# Fitting a nanobody to an ABM domain protein

The surface this nanobody covers on its target, an ABM domain-containing protein from Gammaproteobacteria, is mostly helical. Arginines and glutamates lie among small alanines, and beside the helices, strand and loop residues contribute to a hydrophobic patch.

Target sequence: MYGFILHAHTRPERAEAFEQLFRAYVEPSRAEPGCVQYHMLRDAADPSQFIFFEVWASREAFAEHTALPHMRAFSERRMDYLQRDFEIREIEMLSA

Starting nanobody: DVQLVESGGGLVQPGGSLRLSCAASESTFRYRAMAWYRQGPGEQRELVAVIVPKGRIDYADSVKGRFTISRDNAKNMVYLLMSNLRPEDTAVYYCNRDAYGPWGQGTQVTVSS

The two are predicted to dock like this:
Amino acid sequence: MYGFILHAHTRPERAEAFEQLFRAYVEPSRAEPGCVQYHMLRDAADPSQFIFFEVWASREAFAEHTALPHMRAFSERRMDYLQRDFEIREIEMLSA
Amino acid sequence: DVQLVESGGGLVQPGGSLRLSCAASESTFRYRAMAWYRQGPGEQRELVAVIVPKGRIDYADSVKGRFTISRDNAKNMVYLLMSNLRPEDTAVYYCNRDAYGPWGQGTQVTVSS
């Protein structure tokens, strides 16, 4: 199991575009063979702040996810959406 | 807390070759998708090549047949062997992990005509 919490600090003027883009990725990501959990969240007080809770069957499964064409395309332009780069904190699942 | 350090850039004539290196400072390197990106003058950053942990490789169409990505998990190294270089390959080259990793300063490749 490879799990993490990711914080996306979007530029306020790009927050809606970021949301639309990643809302479209939720179901395809959940359909990937190695996806265990995939949740897109927004800070209740600040609409420019997004949180992703993701659990993958392995680090290799996540590596396959990041290598998909749309993820590579997003990476080329990700700083157009973000004030600063992603902050990622690895987690351990303590409950099923 | 991950550091990626690119090296091996330089000035080369059209048709020449260069080998870029990327040193990673993390123990989970062998489980990461590693990639090379490049950014030419006044252009957007673009993917050049990606290699996943199990060895599957994808290349941008513009470099297929000329560039080779490889990795050495024992040394935490990723390489880009560039052959038959053209002026349009002039760019700063960056290595990256899992598409999310921080961008470093990169290494400049200049192909003079």

All structures and binding effects here are computed predictions, presumably reasonable but not measured. Residues are numbered sequentially along each chain, without an antibody numbering scheme.

At the start, the binder's CDR1 loop lies by target R59, E60 and A63, CDR2 reaches target E64 and R72, and CDR3 meets target R78 and the hydrophobic patch. Each variant is built on and compared with the best design so far, called the reference.

## 1. A33→G

The predicted affinity class for A33→G is compromised. Binder A33, in CDR1, rests its methyl group against target A63, and with glycine there the complex cannot be placed reliably. Removing the methyl may leave a gap or loosen the backbone. The starting design remains the reference.

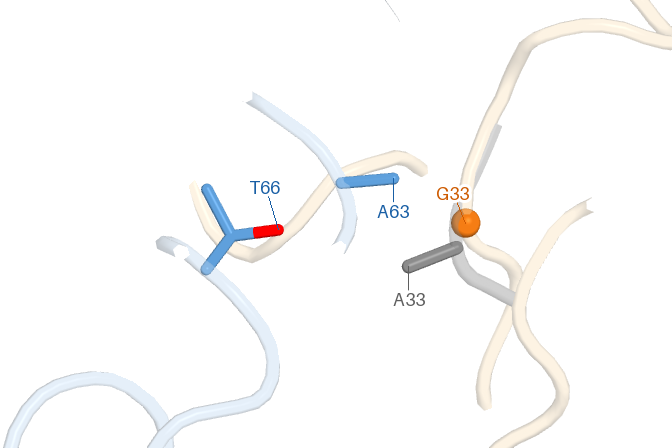
A33→G beside target A63 and T66, with the old side chain in gray, the new in orange and target residues in blue. Dashes in these pictures mark polar contacts in a single prediction; some don't hold up in repeat predictions, and the text doesn't count them.

## 2. V50→L

For the V50→L variant, predicted affinity improves. Binder V50, in CDR2, leans on target R72, while leucine keeps that contact and also reaches target A67. The extra carbon probably fills space against the helical surface without introducing a polar group that needs a partner. L50 is carried forward in the new reference.

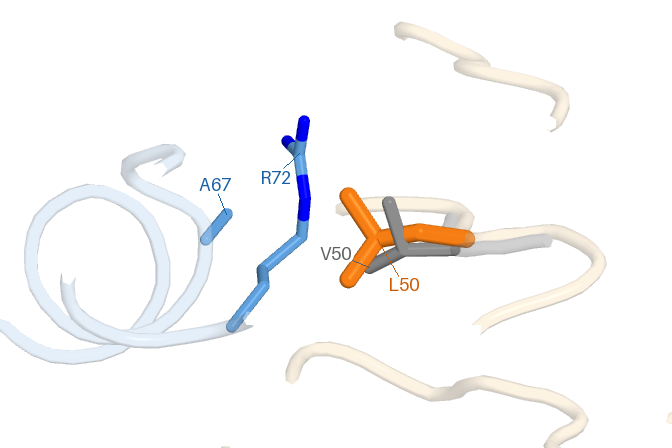
V50→L with target A67 and R72.

## 3. R32→Q and R56→E

My read on R32→Q with R56→E is a large expected loss in affinity. In the reference, binder R32 in CDR1 sits near the like-charged target R59. Binder R56 in CDR2 forms a salt bridge with target E64, though it also lies near target R72.

The variant has no dependable binding geometry. Turning the attraction to target E64 into repulsion is a plausible cause, but the edits are not tested separately, and neither is kept.

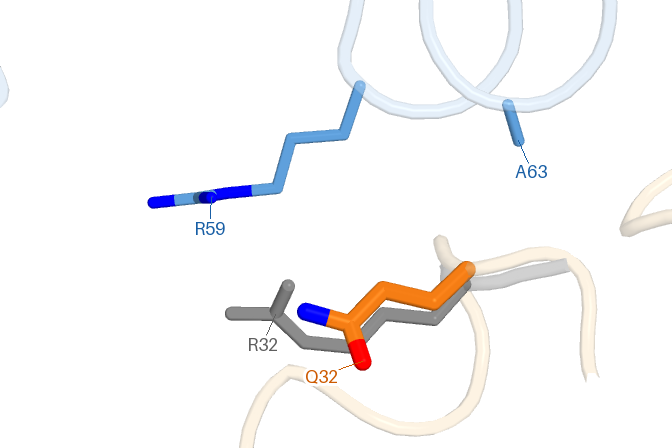
R32→Q, laid onto the reference pose, with target R59 and A63.

## 4. T28→W and R32→D

The computed binding call for T28→W with R32→D is a loss. In CDR1, tryptophan lies against target R59 as threonine does, finding no new partner for its bulk. Aspartate removes the positive charge near target R59, but only grazes target A63 and forms no salt bridge.

Elsewhere, binder L47 gains contact with target E76, and binder R97 comes near target R59, so one repulsion may simply replace another. The reference stands.

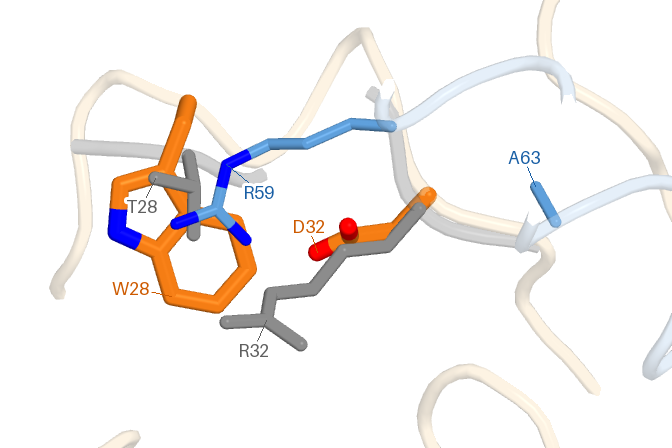
T28→W and R32→D with target R59 and A63.

## 5. Y100→I and G101→Y

Were the binder to take on Y100→I and G101→Y, the predicted result would be improved binding. Binder Y100, in CDR3, sits among target L6, F62, M71, F86 and I88. Isoleucine, branched and nonpolar, occupies the same patch, exchanging target M71 for F4. Binder Y101 keeps the glycine's backbone hydrogen bond to target R78, adds a hydrogen bond to target Y2 and touches target I88.

Other contacts shift too. Binder R32 forms a salt bridge with target E90, binder R45 and W103 meet target E76 and S75 respectively, and binder R56 is no longer close to target R72. Binder D98 loses touch with target T66. The gain cannot be assigned to either edit alone, and both enter the reference.

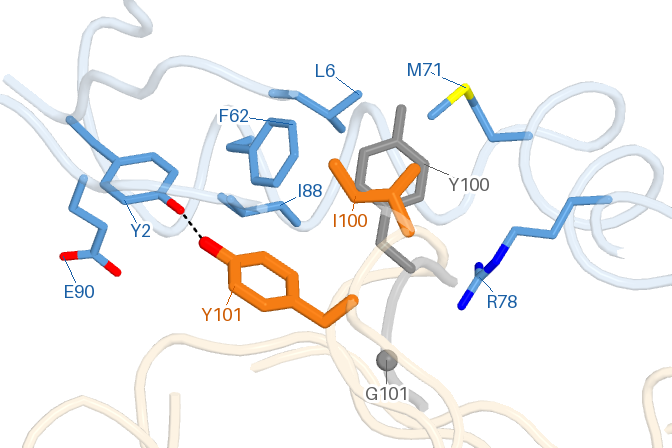
Y100→I and G101→Y among target Y2, L6, F62, M71, R78, I88 and E90.

## 6. N96→D and Y101→G

With N96→D and Y101→G, interaction with the target is predicted to be favoured. Binder N96, at the base of CDR3, only brushes target R78, whereas the similarly sized but negative aspartate forms a salt bridge with it. Restoring glycine at binder position 101 gives up the hydrogen bonds to target Y2 and R78 and the contact with I88, leaving faint contact with target R78 and D85.

Binder D98 now touches and hydrogen-bonds to target T66. Binder A99 loses target T66 and S75, and binder R32 loses target E90. The new charge pair may outweigh these losses, although glycine could also help the loop settle. Both edits are carried forward.

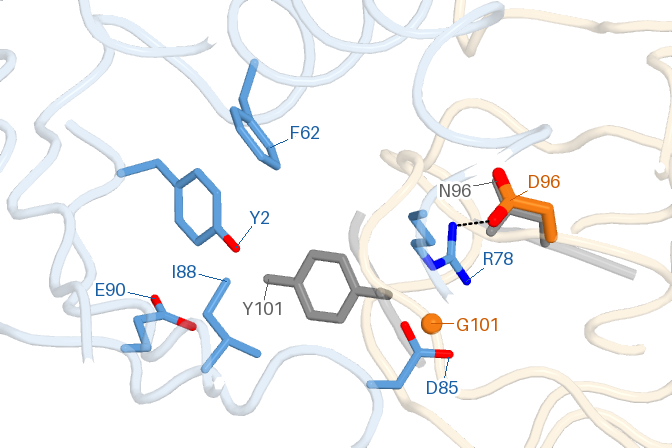
N96→D and Y101→G with target Y2, F62, R78, D85, I88 and E90.

## 7. Y31→F

Predicted affinity for Y31→F is essentially unaltered. Either ring at this CDR1 position lies against target R59 and E60, which suggests that the ring supplies the contact and the hydroxyl adds little. The reference keeps Y31.

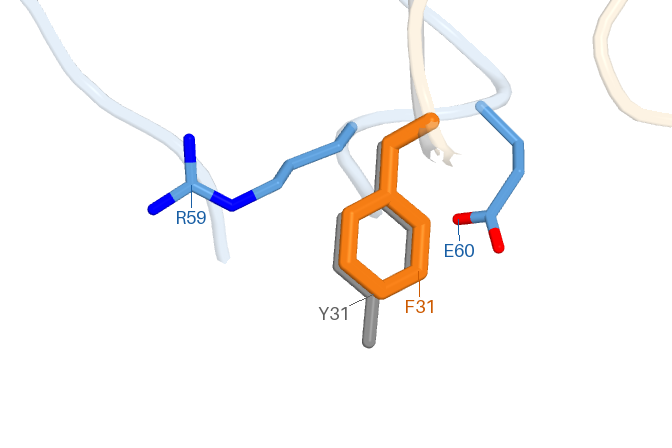
Y31→F against target R59 and E60.

## 8. R56→Y and I100→N

For the variant with R56→Y and I100→N, modelled affinity declines sharply. In the reference, binder R56 pairs with target E64, and binder I100 now nestles against target F62 and I88. No trustworthy arrangement emerges for the variant. Tyrosine cannot supply the charge for a salt bridge, and asparagine brings a polar amide to a nonpolar patch, so either edit could be responsible. Both are dropped.

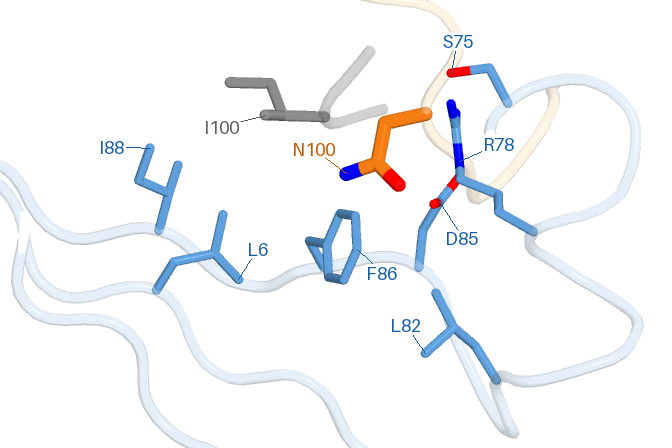
I100→N, superimposed on the reference pose, with target residues including L6, R78, F86 and I88.

## 9. D98→Y

I read the prediction for D98→Y as a large loss in affinity. Binder D98, in CDR3, fits against target F62 and T66 and hydrogen-bonds to the threonine. With tyrosine, the binder's placement becomes uncertain. The ring is probably too bulky for a site that suits a short hydrogen-bond acceptor, and the reference keeps D98.

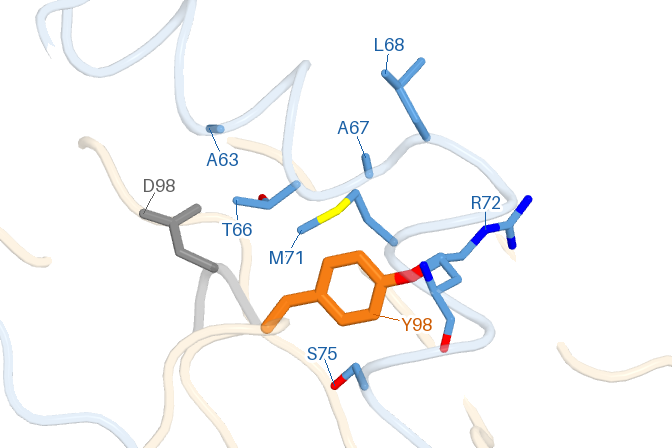
D98→Y with target residues including A63, T66, A67 and M71.

## 10. A33→V and D58→Q

The binding call for A33→V with D58→Q is a large predicted loss. Valine still touches target A63, but glutamine in CDR2 gives up the aspartate's salt bridge with target R72 and finds no lasting partner.

Binder Y37 also loses its hydrogen bond to the backbone of target R72, while binder L50 and P53 part from target A67 and E60 respectively. The branched valine may be wedging the surfaces apart, though this variant cannot separate that from the glutamine's effect. Neither edit is kept.

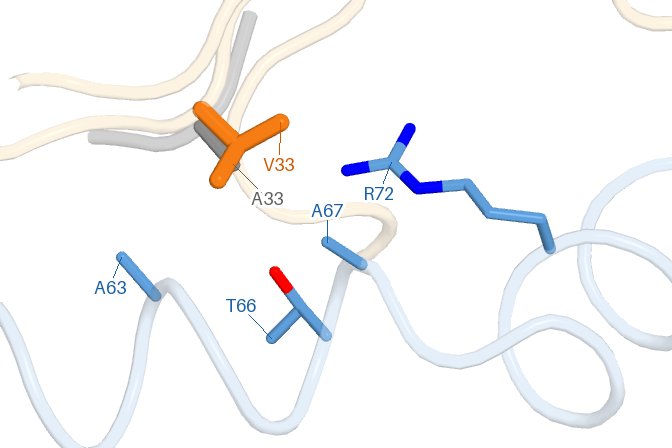
A33→V with target A63, T66, A67 and R72.

## 11. I100→W and G101→R

Were the binder to adopt I100→W and G101→R, the computed result would be much weaker binding. Tryptophan keeps target I88 and reaches F86 but loses F62. Binder R101 makes a backbone hydrogen bond to target R78.

Binder D98 loses its hydrogen bond to target T66, binder W103 leaves target M79, and binder Y37 switches its hydrogen bond from target R72 to S75. The added bulk may displace CDR3, and a positive charge may be unwelcome near target R78. The reference is unchanged.

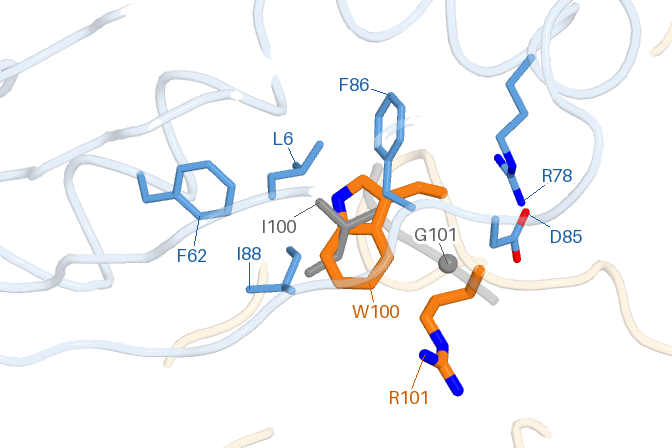
I100→W and G101→R with target L6, F62, R78, D85, F86 and I88.

## 12. R56→G and P102→T

With R56→G and P102→T, interaction with the target is expected to be strongly disfavoured. In the reference, binder R56 bridges to target E64 and binder P102, in CDR3, rests on target D85. The variant yields no convincing complex. Glycine removes the charge and threonine removes proline's backbone constraint, so lost attraction and looser loops could both contribute. Neither edit is retained.

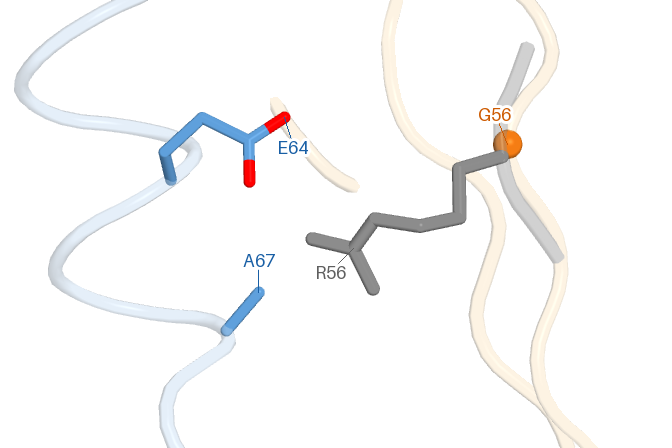
R56→G, laid onto the reference pose, with target E64 and A67.

## 13. Y31→W and P102→E

Predicted affinity for Y31→W with P102→E is severely compromised. Tryptophan still covers target R59 and E60, and glutamate keeps proline's contact with target D85 while adding a backbone hydrogen bond to it. Binder G101 gains a backbone hydrogen bond to target R78.

However, binder Q44 leaves target R77, binder D98 loses its hydrogen bond to target T66, and binder Y37 again switches from target R72 to S75. Placing an acid beside target D85 may be costly, but the contacts do not clearly explain so large a loss. The reference stands.

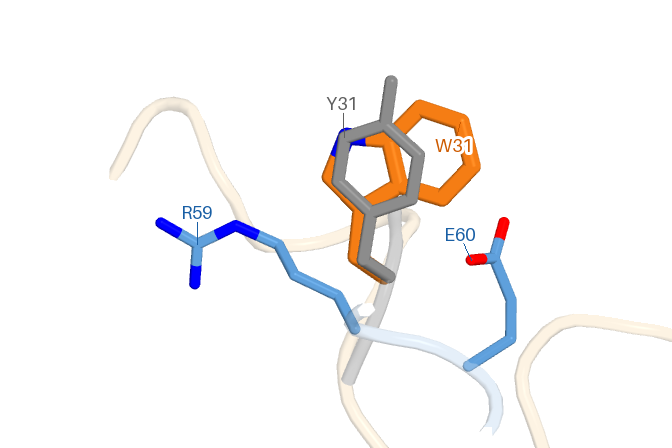
Y31→W against target R59 and E60.

## 14. V52→E

For the V52→E variant, computed affinity falls steeply. Binder V52, in CDR2, lies directly against target E64, and the variant has no well-defined position on the target. Glutamate probably replaces a snug nonpolar contact with repulsion between acids. V52 stays.

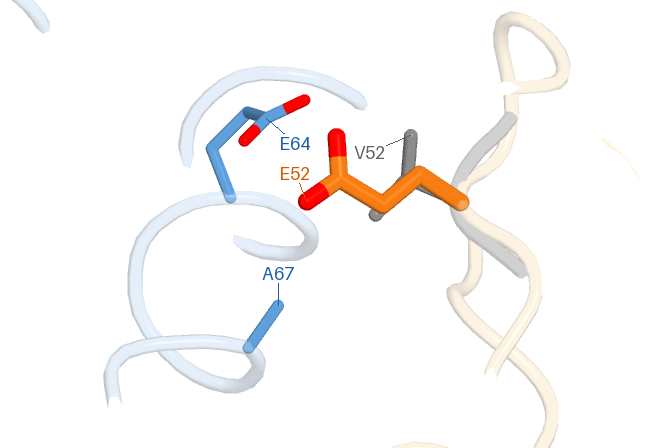
V52→E, superimposed on the reference pose, with target E64 and A67.

## 15. D58→V and D96→G

My read on D58→V with D96→G is a large predicted loss in affinity. Binder D58 and D96 pair with target R72 and R78 respectively. Neither replacement can form a salt bridge, and the variant cannot be positioned with confidence. Lost charge pairing is a likely contributor, but the positions need not matter equally. Both edits are discarded.

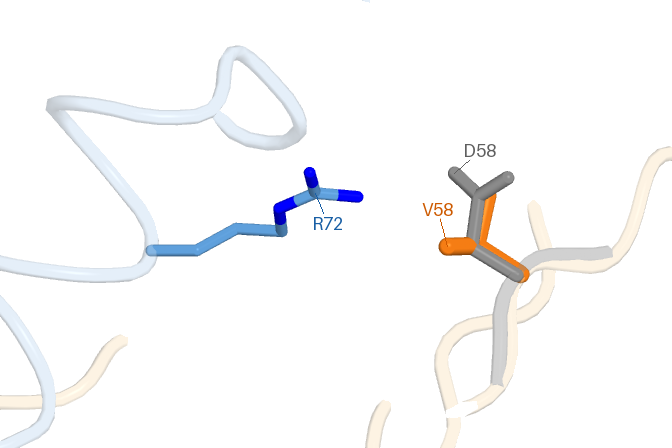
D58→V, laid onto the reference pose, with target R72.

## 16. D58→N

The computed binding call for D58→N is no real change. Asparagine loses the salt bridge with target R72 and makes no consistent target contact, so that bridge appears dispensable. This points toward A33→V in variant 10 and D96→G in variant 15 as the costlier edits, although glutamine and valine may fit binder position 58 less well than asparagine does. The reference keeps D58.

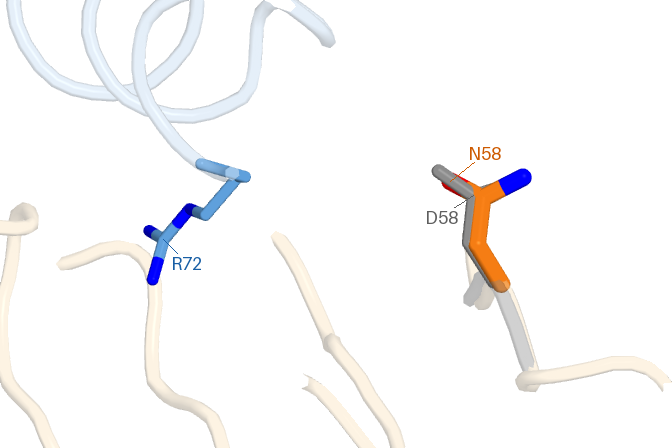
D58→N with target R72.

## What this target wants from a binder

The best design overall is variant 6, which differs from the start by V50→L, N96→D and Y100→I. It is predicted to bind far better than the starting nanobody, and its interface is modelled with confidence.

Final nanobody: DVQLVESGGGLVQPGGSLRLSCAASESTFRYRAMAWYRQGPGEQRELVALIVPKGRIDYADSVKGRFTISRDNAKNMVYLLMSNLRPEDTAVYYCDRDAIGPWGQGTQVTVSS

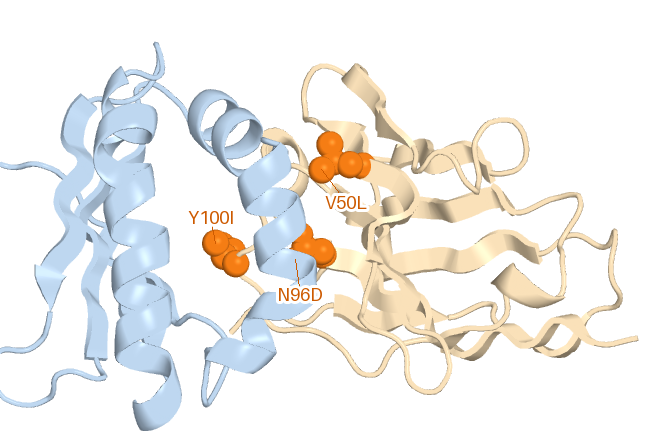
The final complex, with the target in pale blue, the binder in pale orange and the side chains that differ from the start as orange spheres.

In CDR3, the predictions favour an acid at binder position 96 facing target R78, a short hydrogen-bond acceptor at 98 against target T66, and a medium-sized hydrophobic side chain at 100 against target F62 and I88. The evidence for positions 96 and 100 comes from paired edits, so their individual shares are uncertain. Binder framework residues Y37, Q44, L47 and W103 extend the interface but are not tested directly.

Along the helices, the predictions favour leucine at binder position 50, the only gain isolated by a single edit. They also favour alanine at 33, nonpolar valine at 52 and probably a positive charge at 56 opposite target E64. Binder position 31 accepts tyrosine or phenylalanine, and 58 accepts aspartate or asparagine.

The clearest binder edits to avoid are glycine at 33, glutamate at 52 and tyrosine at 98. Paired edits also caution against replacing R56 or P102, or putting a polar or very large residue at 100. Overall, the predictions favour closely fitted side chains, with complementary charges facing target E64 and R78.